Biochemist: What is the target, and where does the binder sit?

Structural biologist: It is a Barnesiella protein containing a SecDF P1 head subdomain, and our sequence may be just one domain of it. The binder, a nanobody, sits on a site formed mainly of strand and helix residues. Every binding outcome here is computed from structures that are themselves predicted, so nothing is measured.

Biochemist: I'll number each chain sequentially, without an antibody scheme.

The target is: MMNRFICIPLCLFLLSVCNPKKNERPNGWYYITDRVEDSISLEPIVTINDFEEIKLDSAENLKGKFIYQITGHVAADCVEKWADATEHSIGKRIGFVFQDEVICTPCINCRIETGSFAISAQDTDIKSIYWQIVRKIHSR

The starting nanobody, our first running best, is: QVQLVESGGGLVQPGGRLRLSCAASGFTFTPDVTQWYRQSPGTERELVAAIFGPRDDTDYGDSVKGRFTISRDNAKTTVYLEMNSLKPEDTATYYCSALGNLKEYWGRGTQVTVSS

Backbone model:
């Protein structure tokens, strides 16, 4: 009786436990739950692979310091999905997530029908994030 | 219509220096990113250096950091790679690449050989 118990768990244990897959969150835009801080939706609205165009922009502020932001557009086949998602999010926040880190959580004030977005954050190295996104989109 | 042409490769002794050039033609805009890759036979292609963004920010591969410098001459639409303190392991074909609106353009490459 005890020998059967030991043999059975060992075989199943090796097959099912030794190789658990890590959850890897796609980089992209997510819904934000206002009720729980840092809660993001399970599924993305769009991922970085849905981006058609991104640019790194800079501007000089009144103190003479350069600030950076990423601007871009989603691909044409994602524009209606983006518009619907932003409409559903009016008065709420959505979040851009990169490598499991929430980079920014802008408030949404209207339906965005052009597919456009911007990524900016205080105290975050936006130019490094831009470059990493470019590398990931163009990696093998 | 769009074309990237690398030049400046050649044979050099260890500890020597070379300057690679990447001349762009047919572009109606400044590329968002210009970069150098290299590849040796039997290896994967490796990023060497990149120059990007409105203020010409740069990045370098760990193996070349401190020895190589990427720069740009906007008046000539040319990107340079200054290579100092060259080592035999820098022997490779060097490729220029430019990105605009997430579209890639590639040159044909130029050979760099570091040998005594």
């Amino acid at each position: 009786m005890m020998n059967r118990f030991i043999c059975i768990p060992l075989c199943l244990f090796l097959l099912s436990v030794c190789n658990p897959k890590k959850n890897e969150r796609p980089n992209g835009w997510y819904y934000i739950t206002d009720r729980v801080e840092d809660s993001i939706s399970l599924e993305p609205i769009v991922t970085i692979n849905d981006f058609e165009e991104i640019k790194l922009d800079s501007a000089e502020n009144l103190k003479g310091k350069f600030i950076y932001q990423i601007t871009g557009h989603v691909a044409a086949d994602c524009v209606e999905k983006w518009a619907d998602a932003t409409e559903h999010s009016i008065g709420k926040r959505i979040g851009f997530v990169f490598q499991d880190e929430v980079i920014c959580t802008p408030c949404i004030n209207c339906r965005i029908e052009t597919g456009s977005f911007a990524i900016s954050a205080q105290d975050t190295d936006i130019k490094s994030i831009y470059w990493q996104i470019v590398r990931k989109i163009h990696s093998r | 219509q769009v074309q990237l042409v690398e030049s400046g490769g050649g044979l050099v002794q260890p500890g020597g220096r070379l300057r690679l050039s990447c001349a762009a033609s047919g572009f109606t805009f400044t590329p968002d990113v210009t970069q150098w890759y290299r590849q040796s036979p039997g290896t994967e292609r490796e990023l060497v250096a990149a120059i990007f963004g409105p203020r010409d920010d740069t990045d370098y591969g760990d193996s070349v950091k401190g020895r190589f410098t990427i720069s740009r001459d906007n008046a000539k639409t040319t990107v340079y790679l200054e290579m100092n303190s060259l080592k035999p392991e820098d022997t490779a074909t060097y490729y220029c690449s430019a990105l605009g609106n997430l579209k890639e353009y590639w040159g044909r490459g130029t050979q760099v050989t570091v040998s005594s």

Rank the binder replacement P54L against it. Which binds more strongly?

Structural biologist: The starting design, by a wide predicted margin. Its P54, in CDR2, rests against target L56 and D57, while the mutant has no reliable pose. Proline restricts the backbone, so it may hold the loop in a shape that fits this strand.

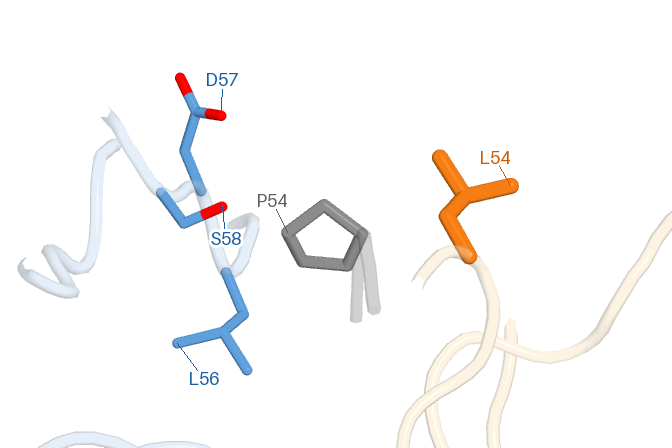
P54L beside target L56, D57 and S58, with the old side chain gray, the new one orange and target residues blue. Here and below, any dashes link polar atoms that lie close in one sampled model; the discussion ignores those that don't recur across predictions.

Biochemist: What would you anticipate from A50S/E104Q?

Structural biologist: A steep predicted decline. Binder A50 in CDR2 touches target W131, and E104 in CDR3 touches target H138. The mutant cannot be placed with confidence. A hydroxyl beside the tryptophan or the lost charge could be responsible, but I can't separate them.

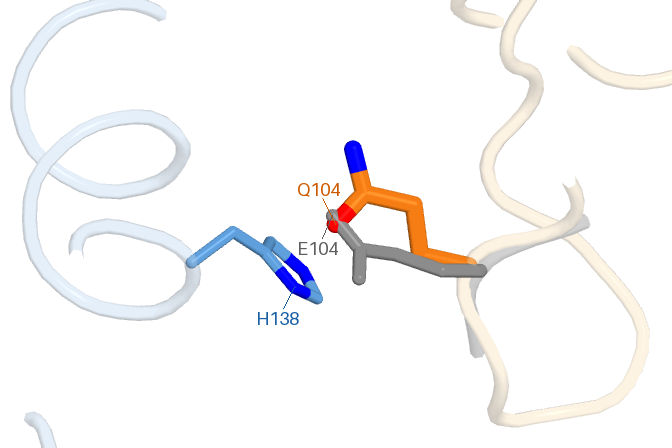
E104Q near target H138, with the mutant laid onto the earlier pose.

Biochemist: Tighter or looser after D32L/Q35Y?

Structural biologist: Much looser, as modelled. In CDR1, D32 forms a salt bridge with target K55, and Q35 lies against target W131. No dependable pose emerges for the mutant. Leucine cannot keep that bridge and tyrosine may be too bulky, so either could matter.

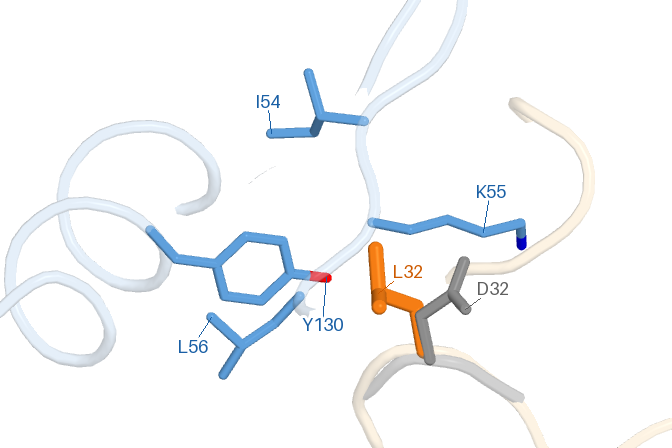
D32L overlaid on the earlier pose, with target I54, K55, L56 and Y130.

Biochemist: Does V33I/P54L reduce affinity?

Structural biologist: Yes, predicted affinity falls sharply. Binder V33 in CDR1 touches target W131, and P54 meets the strand, but the mutant's placement is uncertain. P54L alone already fares badly, so this says little about isoleucine at 33.

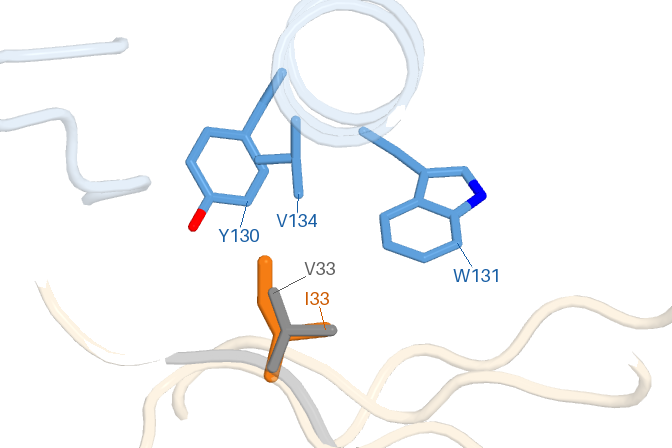
V33I overlaid on the earlier pose, with target Y130, W131 and V134.

Biochemist: How does R55E rank against the running best?

Structural biologist: Far below it in predicted binding. Binder R55 in CDR2 lies against target F66 and Y68, and the mutant finds no convincing pose. Aromatic rings can accommodate arginine's long, positive side chain, whereas a carboxylate probably suits them poorly.

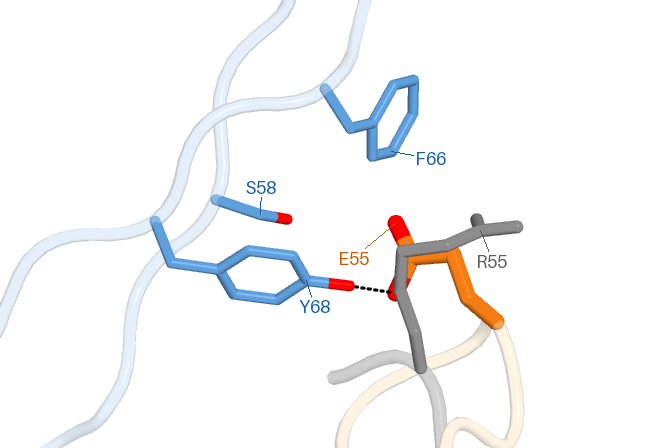
R55E with target S58, F66 and Y68.

Biochemist: What would you expect of Q35M?

Structural biologist: A predicted improvement, making it the running best. Like glutamine, methionine contacts target W131, and binder V33 now reaches target V134. A flexible, nonpolar side chain plausibly suits the tryptophan ring better than an amide does.

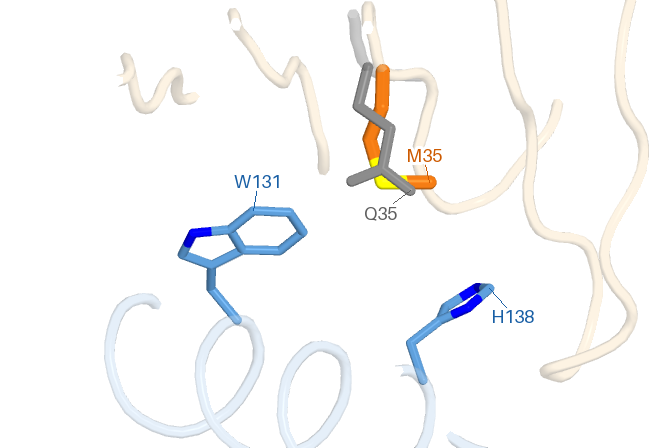
Q35M with target W131 and H138.

Biochemist: With M35 retained, is binding tighter or looser after P54E?

Structural biologist: Far looser in the prediction. The proline here contacts target L56, D57 and S58. Glutamate gives up that packing and brings a negative charge close to target D57. Repulsion probably adds to the cost of losing proline.

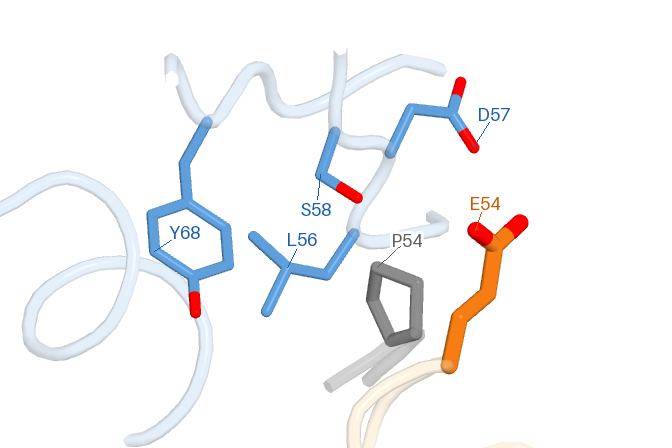
P54E with target L56, D57, S58 and Y68.

Biochemist: Does R55I reduce affinity?

Structural biologist: No, computed affinity rises, and I55 joins M35 in the running best. Isoleucine keeps the contacts with target F66 and Y68 and adds S58 and I67. Binder D32 also settles against target K55 and L56, hydrogen bonding to the L56 backbone. In exchange, binder V33 leaves target W131 and V134, and binder F52 leaves target Y130. Better hydrophobic packing along the strands seems to outweigh those losses on the helix.

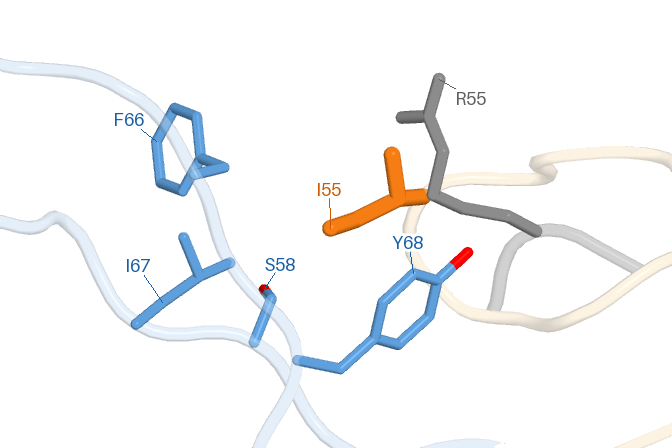
R55I with target S58, F66, I67 and Y68.

Biochemist: Which binds more strongly, G53S or the running best?

Structural biologist: Neither, as their predictions are about equal, so the replacement isn't kept. At this CDR2 position, both glycine and serine only graze target L56 and Y68.

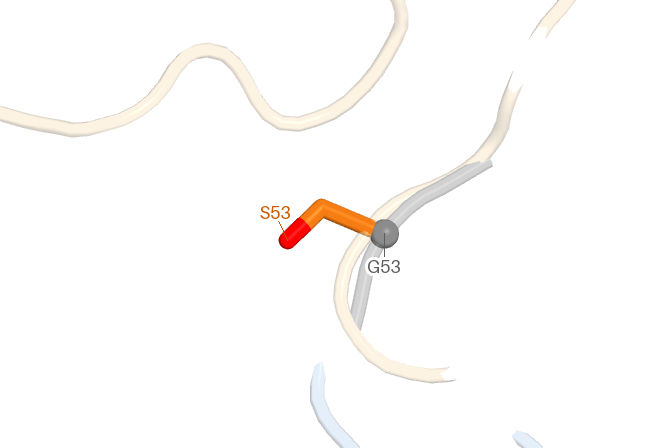
G53S, with no target residue close enough to draw.

Biochemist: What outcome would you anticipate for D32N?

Structural biologist: A large decline in modelled binding. Asparagine keeps aspartate's packing against target K55, L56 and Y130, and its hydrogen bonds to the L56 backbone and Y130. Binder E104 even gains contact with target H138, so the contacts don't explain the drop. Losing negative charge near target K55 may matter in this design.

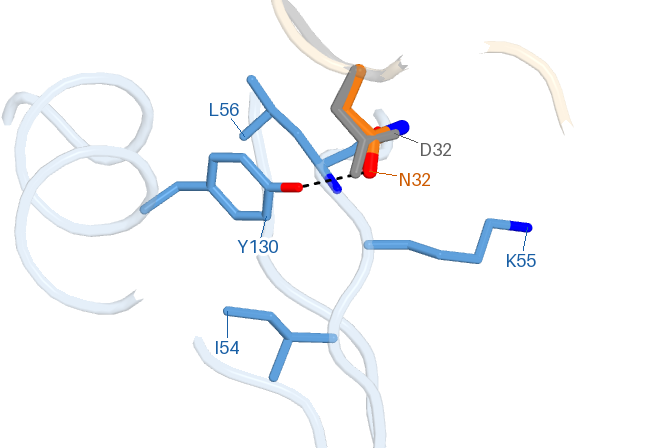
D32N with target I54, K55, L56 and Y130.

Biochemist: Tighter or looser with P54N/I55L?

Structural biologist: Predicted to be much looser. Together, binder P54 and I55 cover target D57, S58, F66, I67 and Y68, and the mutant has no trustworthy pose. Losing proline is a plausible cause, given the earlier mutants, but leucine's different branching could contribute.

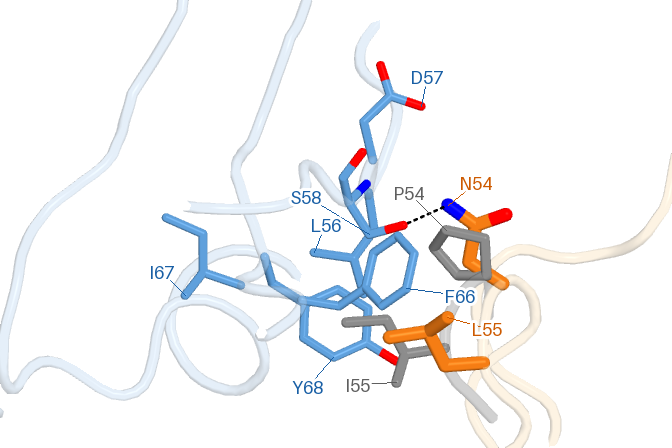
P54N/I55L with target L56, D57, S58, F66, I67 and Y68.

Biochemist: Does G53S/N101S lower affinity?

Structural biologist: No, predicted affinity increases, and both replacements enter the running best. In CDR3, N101 only brushes target E53, whereas S101 hydrogen bonds to it. Binder E104 also gains contact with target H138, while S53 still hardly reaches target L56 and Y68. Since G53S alone changes little, the hydroxyl at 101 is the likelier contributor, though the replacements could cooperate.

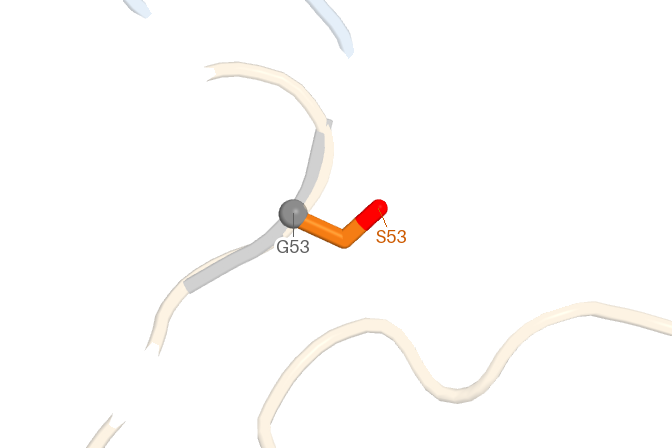
The G53S replacement, with no target residue within drawing range.

Biochemist: Rank D32N/M35E against that design.

Structural biologist: They come out about level in computed binding, so D32 and M35 stay. N32 preserves the aspartate's contacts. E35 trades methionine's packing against target W131 for a hydrogen bond to it and a salt bridge with target R135. Meanwhile, binder L47 and A50 lose touch with W131, and binder D57 meets target K127 without its former salt bridge. Given the earlier cost of D32N, E35 may be compensating, but the background differs too.

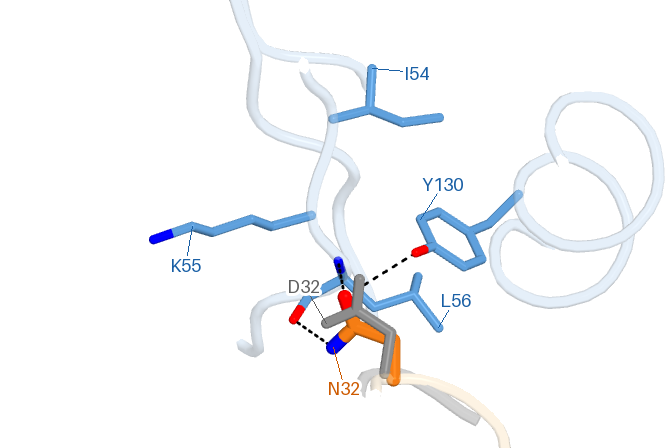
D32N in the double mutant, with target I54, K55, L56 and Y130.

Biochemist: What would you expect from G100W/S101N?

Structural biologist: A decline in predicted binding. Returning to N101 removes the hydrogen bond to target E53, and W100 in CDR3, like glycine, only skims target Y130. The mutant adds bulk without useful packing, though either replacement could carry the cost.

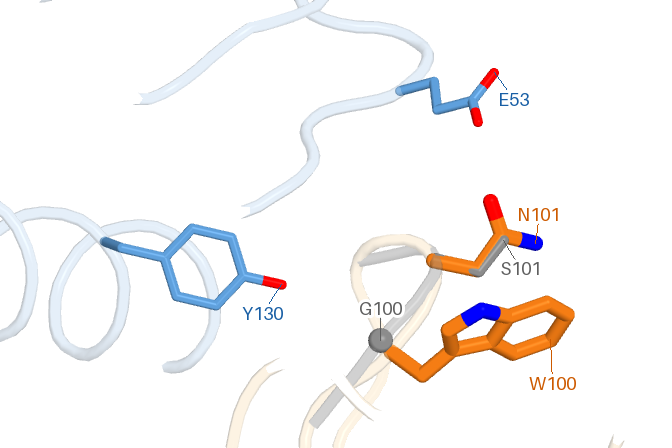
G100W/S101N with target E53 and Y130.

Biochemist: Tighter or looser after S53T/L99E?

Structural biologist: Far looser, by prediction. Binder position 53 remains marginal to the interface. L99 in CDR3 nestles against target Y130, W131 and V134, while glutamate keeps only V134 and turns to target H138, with a hydrogen bond. The salt bridge from binder D57 to target K127 gives way to simple contact, and binder V33 and E104 lose their packing against target Y130 and R135, respectively. I suspect the charge on a hydrophobic patch, but T53 isn't ruled out.

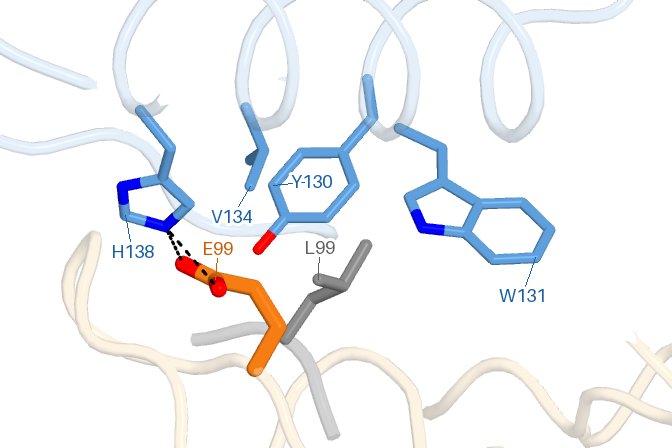
L99E with target Y130, W131, V134 and H138.

Biochemist: Does D56I reduce affinity?

Structural biologist: Yes, modelled affinity drops greatly. Binder D56 in CDR2 scarcely meets target Y68, and isoleucine makes no consistent contact. Yet binder D32 loses its hydrogen bond to the target L56 backbone, binder F52 its backbone hydrogen bond to target Y68, and binder P54 its packing against Y68. The aspartate may therefore support the loop's shape.

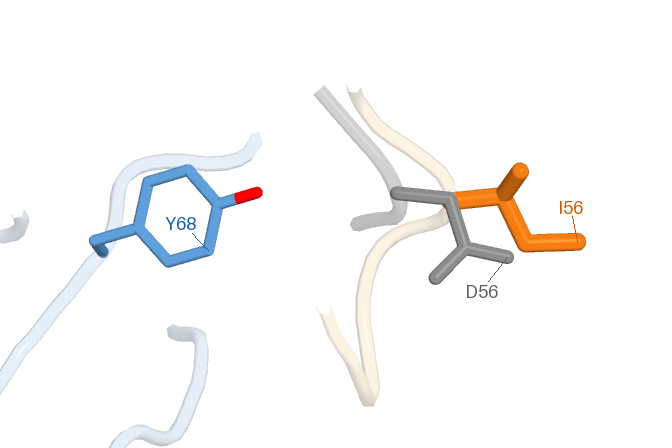
D56I with target Y68.

Biochemist: Which binds more strongly, G100W alone or the running best?

Structural biologist: The running best is predicted to. Tryptophan again makes only glancing contact with target Y130, as glycine does. Binder D57 gains packing against target K127, but binder E104 loses its packing against target R135. So W100 is unfavorable even with S101 present, perhaps because CDR3 needs glycine's small size or flexibility.

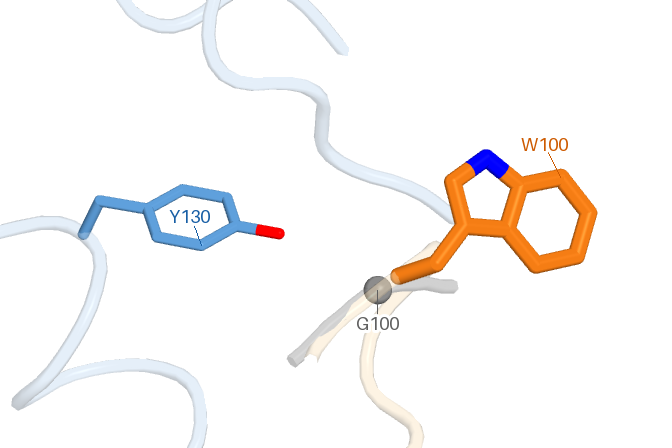
G100W with target Y130.

Biochemist: Which design is best overall?

Structural biologist: The one carrying Q35M/G53S/R55I/N101S. Its predicted binding is far better than the starting design's, and its interface is modelled with confidence.

Its sequence is: QVQLVESGGGLVQPGGRLRLSCAASGFTFTPDVTMWYRQSPGTERELVAAIFSPIDDTDYGDSVKGRFTISRDNAKTTVYLEMNSLKPEDTATYYCSALGSLKEYWGRGTQVTVSS

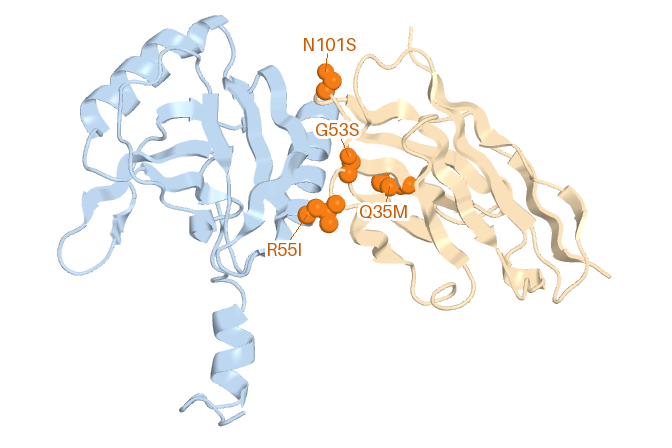
The final complex, with the target pale blue, the binder pale orange and side chains that differ from the start as orange spheres.

Biochemist: So what does this target want from a binder?

Structural biologist: The predictions favor nonpolar cover on both the strands and the helix. On the strands, that means proline at binder position 54 and isoleucine at 55, against the region around target F66 and Y68. On the helix, binder M35, L47, A50 and L99 surround target W131. Binder F52 spans the two surfaces, as does L102, which reaches target I54 and I137.

Around that packing, they favor matched polar partners: binder D32 hydrogen bonding to target Y130 and the L56 backbone, binder S101 to target E53, and salt bridges from binder D57 and E104 to target K127 and R135. Some of these roles, including those of F52 and L102, rest on modelled contacts alone.

They disfavor replacing binder P54, putting glutamate at 55, and probably putting it at 99. Asparagine at 32 is tolerated only in the mutant that also has E35. Finally, they favor keeping binder D56 and G100, where larger hydrophobic side chains weaken predicted binding even though both positions hardly touch the target.